Client: My target is the ribonuclease VapC from Pseudomonadota: MTPGYFLDTNILIYATSLAADHAGRRALAREWIARTDWGLSTQVLMEFYANARQPRHGLPTDAPRRLVEQFANYRPVQPMDRELVLEALSLRERHQLSHWDATILCAARRLGAHTVISEDLNHGQRYDGVAVFNPFLGQTEP

My starting design is a 64-residue minibinder: NKAAILARMLRNNLLFVVVQVYIEGYEKDIKEAGEDATKKQYRALADLRETRQEIIEKFERRLQ

The two are predicted to dock like this:
């Protein structure tokens, strides 16, 4: 089944962090991960792992690794490969994006998602048919 | 059978799986720490077990 949504790394971090000062964002992000219509990429998994290990998240010692395994087993994962890198560099040039943002959008498009859920990309923008939605702005999802 | 349906619903819910990962991880950390296990670790485990129960009860209500 093709996922309609692609979740950026910060959504996964908000959903899983036990840091007290993220309680409101955690609740919204947890609603997103509980859905079954989203995917992610190998890049998002590795960024998640690196961030989730930080002590402020209060996770048990082995949890970051096990969470990566669960996300990868439960949701479609778009692999990062040579062709995706080249596509991202082309998208970056056309839209004045950072190369990291272009990579996220290209991975979402490859997965077949119509919308990237992210705090960090420009909410409401569309790049080569992929929309960006920030769930923390209190607006209705597309 | 409602119990079997409930178990499948929970295993297919990623939030429930995340809570299970945390419970198992804290259980392992506490066991490995032995006498050095902290009150904070025990409290975190208790809170997570309560959260797990709340999720289970939410899904049980959906089956009624």
């Amino acid at each position: 089944m093709t996922p309609g949504y692609f979740l950026d790394t910060n959504i996964l971090i908000y959903a899983t962090s036990l840091a007290a000062d993220h309680a409101g964002r955690r609740a919204l992000a947890r609603e997103w991960i509980a859905r079954t219509d989203w995917g992610l990429s190998t890049q998002v998994l590795m960024e998640f792992y690196a961030n989730a290990r930080q002590p402020r998240h209060g996770l048990p010692t082995d949890a970051p690794r096990r969470l990566v395994e669960q996300f990868a087993n439960y949701r479609p994962v778009q692999p990062m490969d040579r062709e995706l890198v080249l596509e991202a560099l082309s998208l970056r040039e056309r839209h004045q994006l950072s190369h990291w943002d272009a990579t996220i959008l290209c991975a979402a498009r490859r997965l077949g998602a119509h919308t990237v859920i992210s705090e960090d990309l420009n909410h409401g923008q569309r790049y080569d048919g992929v929309a960006v939605f920030n769930p923390f702005l209190g607006q209705t999802e597309p | 059978n409602k119990a079997a349906i409930l178990a499948r619903m929970l295993r297919n819910n990623l939030l429930f799986v995340v809570v299970q990962v945390y419970i198992e991880g804290y259980e392992k950390d506490i066991k490995e720490a032995g006498e050095d296990a902290t009150k904070k670790q025990y409290r975190a485990l208790a809170d997570l077990r309560e959260t797990r129960q709340e999720i289970i009860e939410k899904f049980e209500r959906r089956l009624q």

Where does it sit?

Consultant: Mainly, its second helix lies along the target. Binder L14, V17, V18 and V21 cover target W38, A63, L67, Q70, F71 and Y74. Binder Y22, Y26 and D29 meet the target's G58 to T61 loop, and binder E24 pairs with target R66. All structures and outcomes here are computed predictions, not measurements.

Client: Give a verdict on A44R: tighter, looser, or the same?

Consultant: Predicted tighter. Alanine on binder helix 3 makes no lasting contact, while arginine reaches far enough to hydrogen-bond to the backbone of target L18. This candidate becomes the running best.

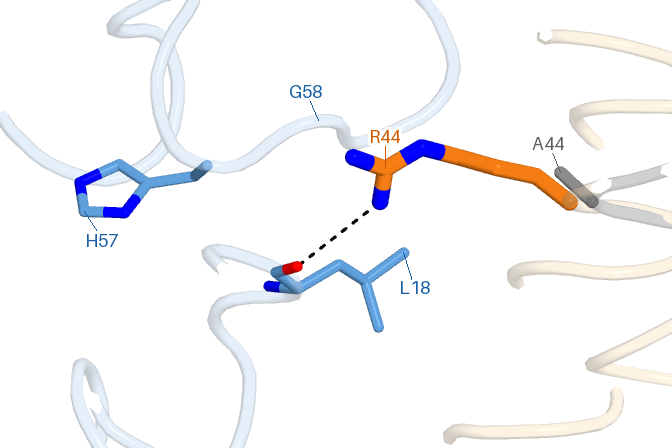
A44R beside target L18, H57 and G58, with the old side chain gray, the new one orange and target residues blue. These views use one predicted model apiece and draw its polar contacts as dashes; only those that persist from model to model count as bonds in the text.

Client: How does L14H+R44M change affinity?

Consultant: The prediction drops sharply, with no reliable placement of the binder. L14 had nestled against target W38, F71 and Y74. Polar histidine may suit those rings poorly, and methionine cannot make arginine's hydrogen bond, so either mutation could be responsible.

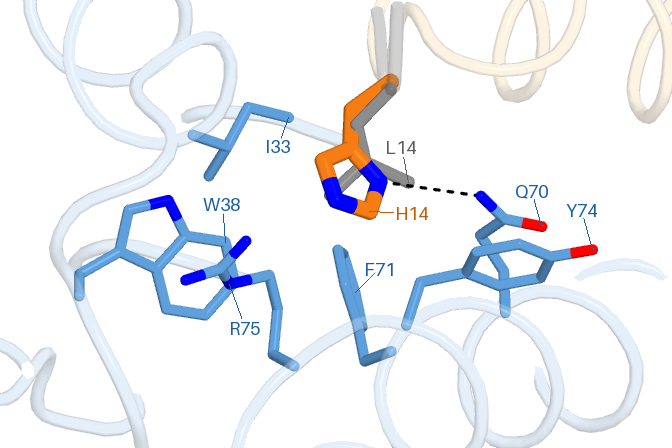
L14H among target W38, F71 and Y74.

Client: Up, down, or flat after E32D+D36G?

Consultant: Flat, as modelled. Neither position engages the target before or after. A salt bridge from binder K28 to target D62 disappears without evident cost.

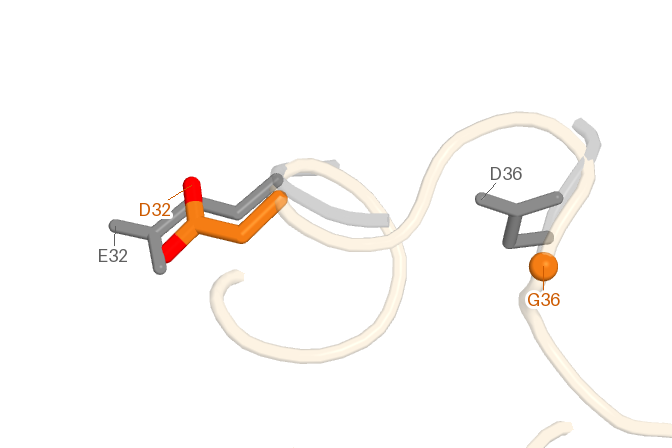
E32D+D36G, with no target residue close enough to draw.

Client: Tighter, looser, or the same with G25V+R44L?

Consultant: Predicted far looser, with no trustworthy bound arrangement. G25 had grazed target P60 and R66. Branched valine may fit awkwardly there, but leucine also removes R44's hydrogen bond, so the cause is unresolved.

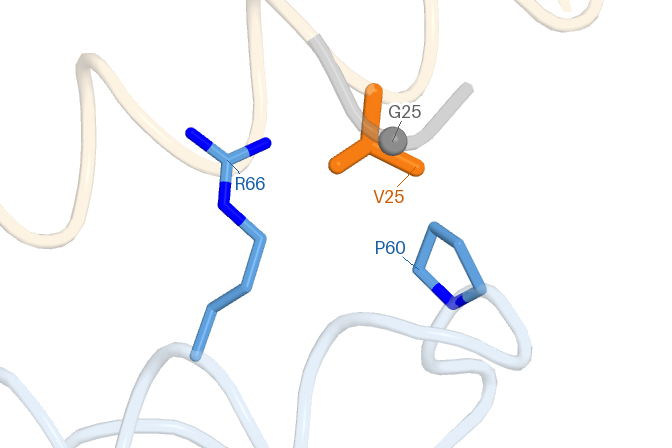
G25V near target P60 and R66.

Client: What does N13S+T51D do to affinity?

Consultant: It is expected to raise it. Neither position holds a steady target contact, old or new, though binder L15 gains packing against target I33 and A34. The effect may be indirect, and neither mutation can be credited alone. Both join A44R in the running best.

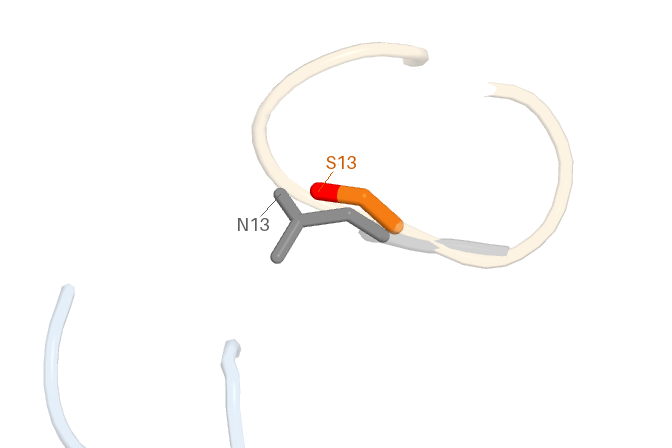
N13S, with no target residue close enough to draw.

Client: Is binding up, down, or flat after Y26L+R44S?

Consultant: Down, in the prediction. In the running best, Y26 and R44 both hydrogen-bond to the backbone of target G58. Leucine keeps only the packing against target P60, and serine just brushes target L18. Losing that hold on the loop may outweigh the contacts gained elsewhere.

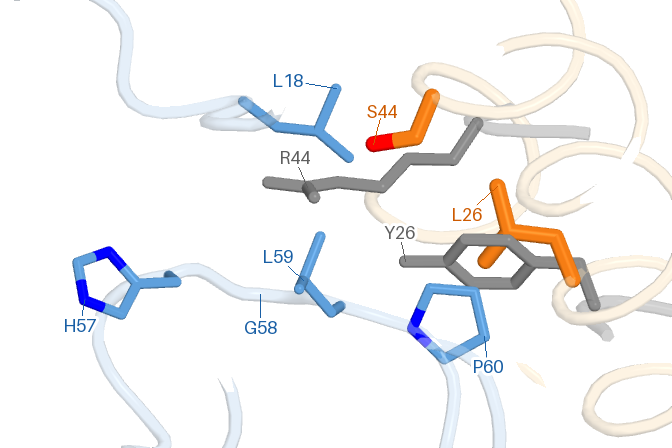
Y26L+R44S beside target L18, G58 and P60.

Client: Your verdict on E24Q?

Consultant: Predicted about the same. The salt bridge to target R66 becomes a hydrogen bond, suggesting that a neutral polar partner suffices. The running best keeps E24.

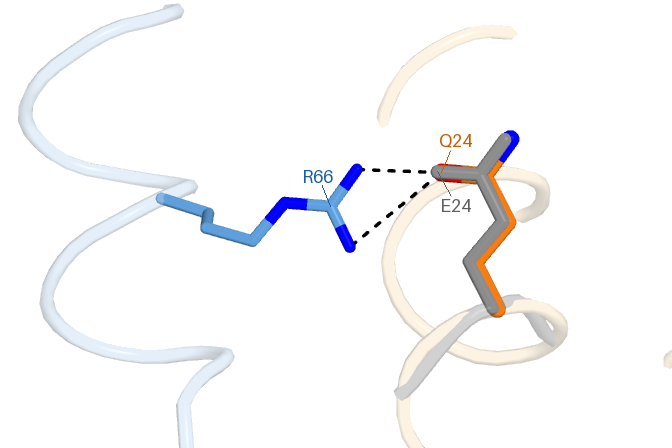
E24Q beside target R66.

Client: How does D36G alone change affinity?

Consultant: It is expected to leave it unchanged. This binder loop position has no stable contact with the target as either residue.

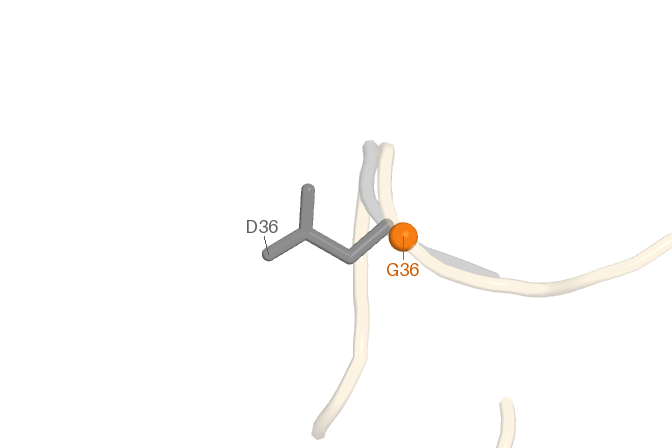
D36G, with no target residue in drawing range.

Client: Up, down, or flat for L14Y?

Consultant: Far down, as computed. Leucine's packing against target W38, F71 and Y74 gives way to contact with target I33. Binder R11 loses its backbone hydrogen bond to target Y74, and binder L15 leaves target I33 and A34. The larger ring probably fits this aromatic patch badly and shifts the helix.

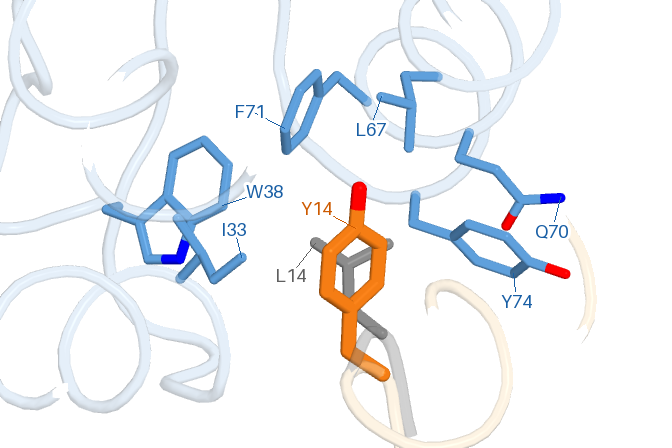
L14Y among target I33, W38, F71 and Y74.

Client: Is L15Y tighter, looser, or the same?

Consultant: Predicted looser. Tyrosine still lies against target R30 and adds a hydrogen bond to it, but gives up target I33 and A34. That nonpolar packing seems worth more than the new bond.

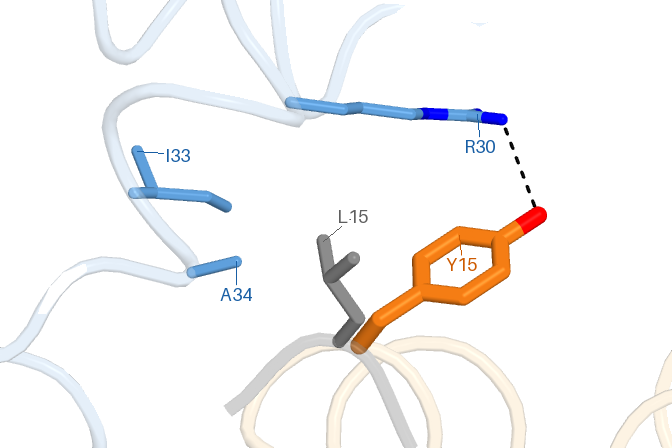
L15Y beside target R30, I33 and A34.

Client: How does Y26I+D29E affect affinity?

Consultant: Modelled affinity falls steeply. Isoleucine retains contact with target P60 but has no hydroxyl for the target G58 backbone. D29 had hydrogen-bonded to both backbone and side chain of target T61, which the longer glutamate only skims. Either loss could matter.

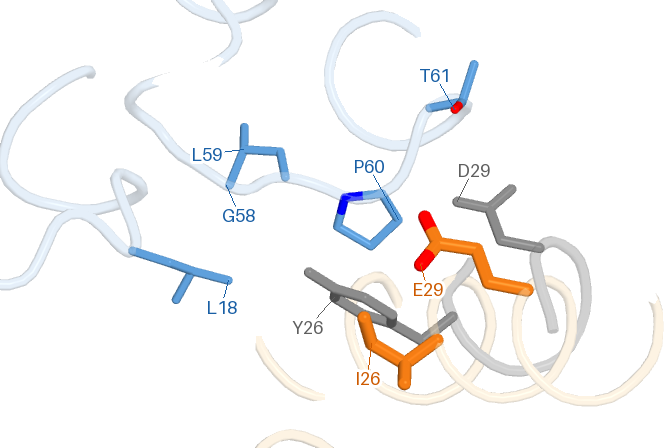
Y26I+D29E along target G58, P60 and T61.

Client: Up, down, or flat with Y42H?

Consultant: Predicted flat. Neither ring at this helix 3 position makes lasting contact with the target.

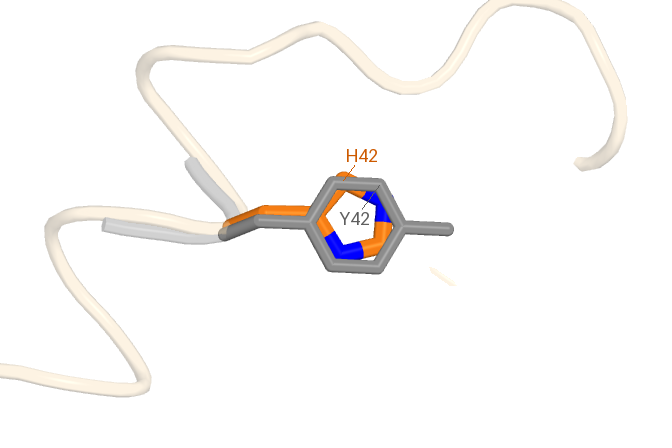
Y42H, with no target residue near enough to show.

Client: What is the verdict on Y22W+D29Q?

Consultant: Much looser, as modelled. Tryptophan stays against target T16, L18 and L59, but loses tyrosine's hydrogen bond to the T16 backbone and its packing with target P60, A63 and L67. Glutamine meanwhile drops the bonds to target T61. Both replacements may be too large, but their effects cannot be separated.

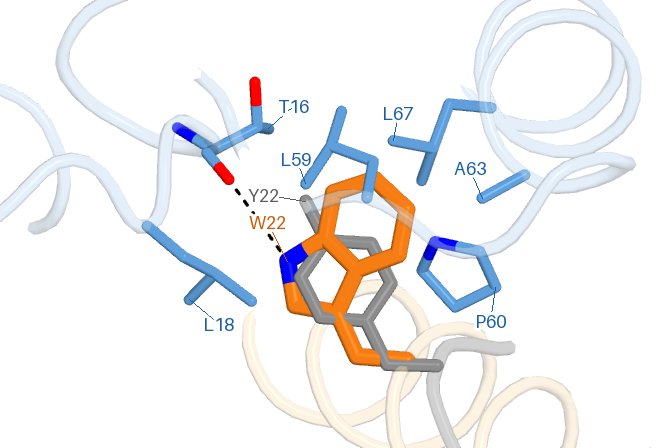
Y22W among target T16, L18, L59 and P60.

Client: How does G25N+Y26L change affinity?

Consultant: It is predicted to lower it greatly. Asparagine adds packing with target P60 and hydrogen bonds to target R66 and the T61 backbone. However, leucine loses the bond to target G58, and binder Y22 leaves target A63. The contacts do not fully explain so large a drop.

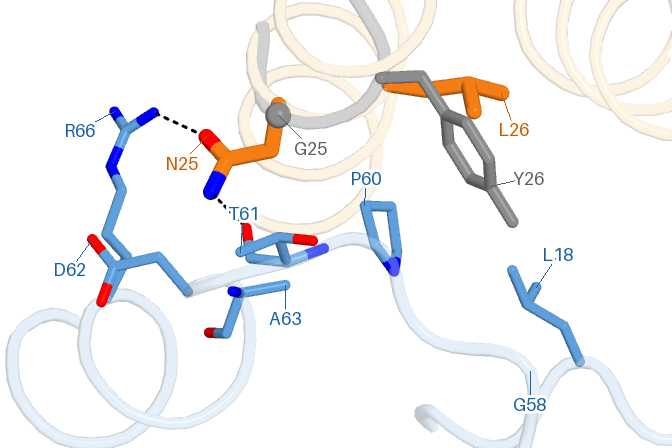
G25N+Y26L beside target G58, P60, T61 and R66.

Client: Up, down, or flat after E24S+D29A?

Consultant: Down, by prediction. Serine hardly reaches target R66, ending the salt bridge, and alanine abandons target P60 and T61. Binder L15 also loses target A34. Shortening these side chains plausibly removes useful polar anchors, though neither is tested alone here.

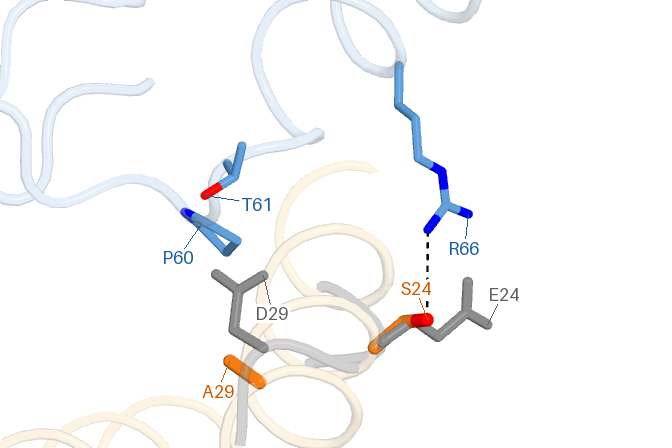
E24S+D29A near target P60, T61 and R66.

Client: Tighter, looser, or the same for E50K?

Consultant: Computed to be about the same. Neither side chain engages the target, which may be why reversing the charge matters little.

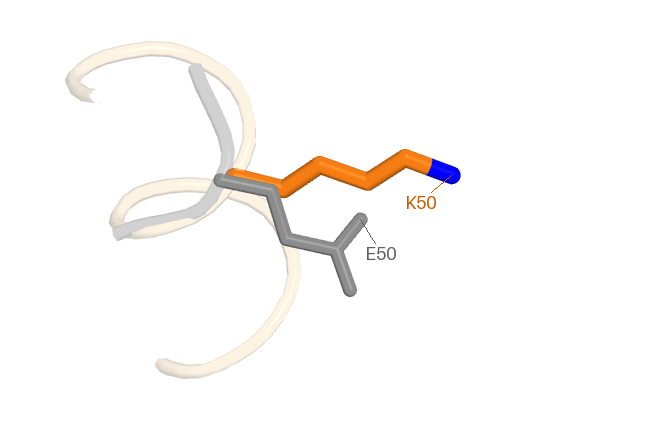
E50K, with no target residue in drawing range.

Client: What does Y22L do to affinity?

Consultant: It is predicted to raise it greatly. Tyrosine had hydrogen-bonded to the target T16 backbone and touched a broad patch, of which leucine keeps only target P60. Yet binder L14 gains target Q70 and R75, and binder V18 gains target F71. The smaller residue may let the helix settle better into the aromatic patch. Y22L joins the running best.

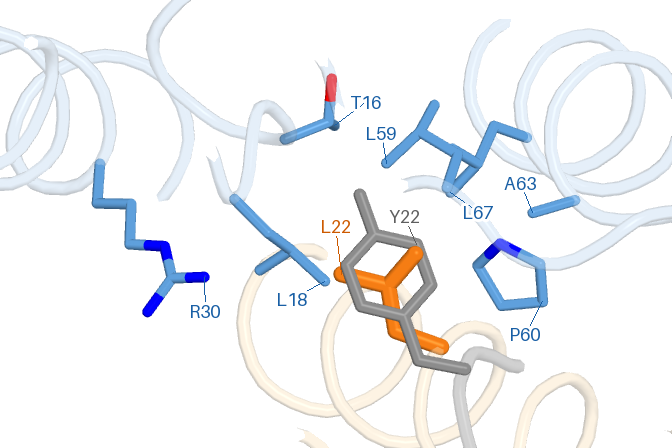
Y22L among target T16, L18, P60, A63 and L67.

Client: Up, down, or flat with G25F?

Consultant: Flat, as modelled. Glycine only grazes target P60, whereas phenylalanine rests against target P60, D62, A63 and R66. In exchange, binder E24 and K28 lose their salt bridges and binder V21 leaves target A63. The gains and losses appear to cancel, and G25 stays.

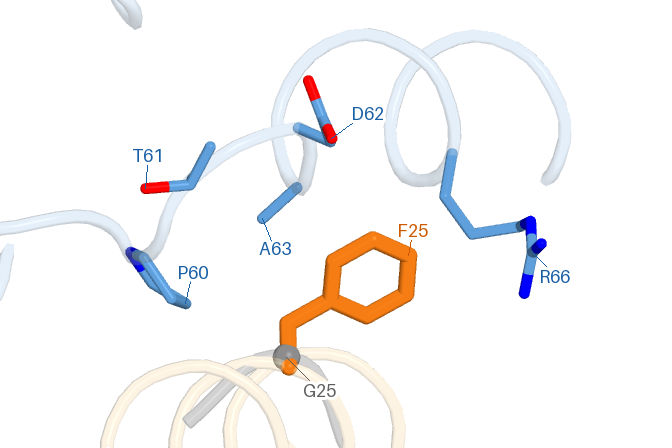
G25F beside target P60, D62, A63 and R66.

Client: Give a verdict on R44A.

Consultant: Predicted about the same. In this background arginine simply leans on target L18, without a hydrogen bond. Alanine loses that contact, and binder V21 loses target A63. Arginine's earlier benefit seems to depend on the surrounding sequence, but the running best retains it.

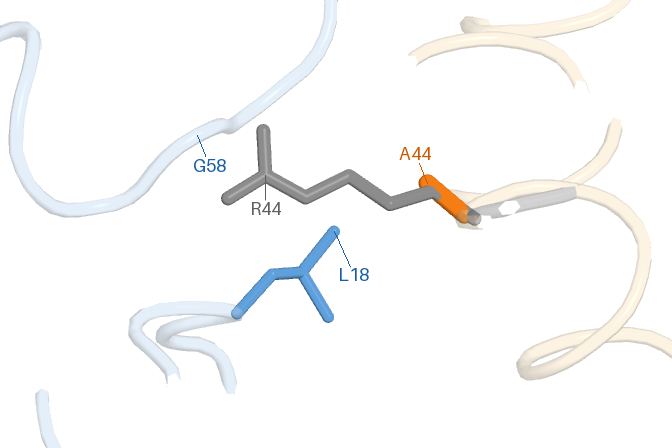
R44A near target L18 and G58.

Client: Which design comes out best overall?

Consultant: The one carrying N13S+Y22L+A44R+T51D, predicted to bind far better than the start, with a confidently modelled interface: NKAAILARMLRNSLLFVVVQVLIEGYEKDIKEAGEDATKKQYRRLADLREDRQEIIEKFERRLQ

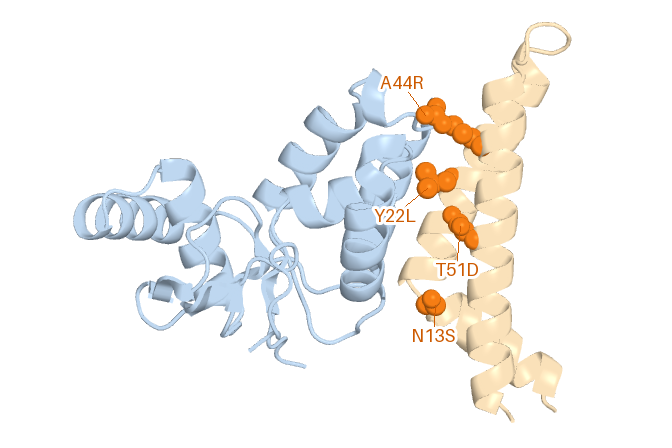
The final complex, with the target pale blue, the binder pale orange and the side chains of N13S+Y22L+A44R+T51D as orange spheres.

Client: So what does this target want from a binder?

Consultant: The predictions favor a helix with a face of modest aliphatic side chains. Binder L14 fits against target W38, F71 and Y74, binder L15 covers target R30, I33 and A34, and binder V17, V18 and V21 continue the strip. At binder position 22, leucine is favored over tyrosine despite touching less of the target itself.

Around that strip, they favor keeping the polar anchors: binder Y26 for the target G58 backbone and binder D29 for target T61, although the evidence for both comes from paired mutations. Binder position 24 can offer target R66 either glutamate or glutamine. From helix 3, R44 and L48 rest on target L18 and D51 pairs with target R30, though the arginine looks dispensable in the final design.

They argue against tyrosine at binder positions 14 and 15, and against trading established packing or loop hydrogen bonds for new contacts. Binder position 25 tolerates phenylalanine without gain, while valine and asparagine there appear only in pairs that fare much worse. Judge each mutation by how the whole helix sits afterward, as well as by what its own side chain touches.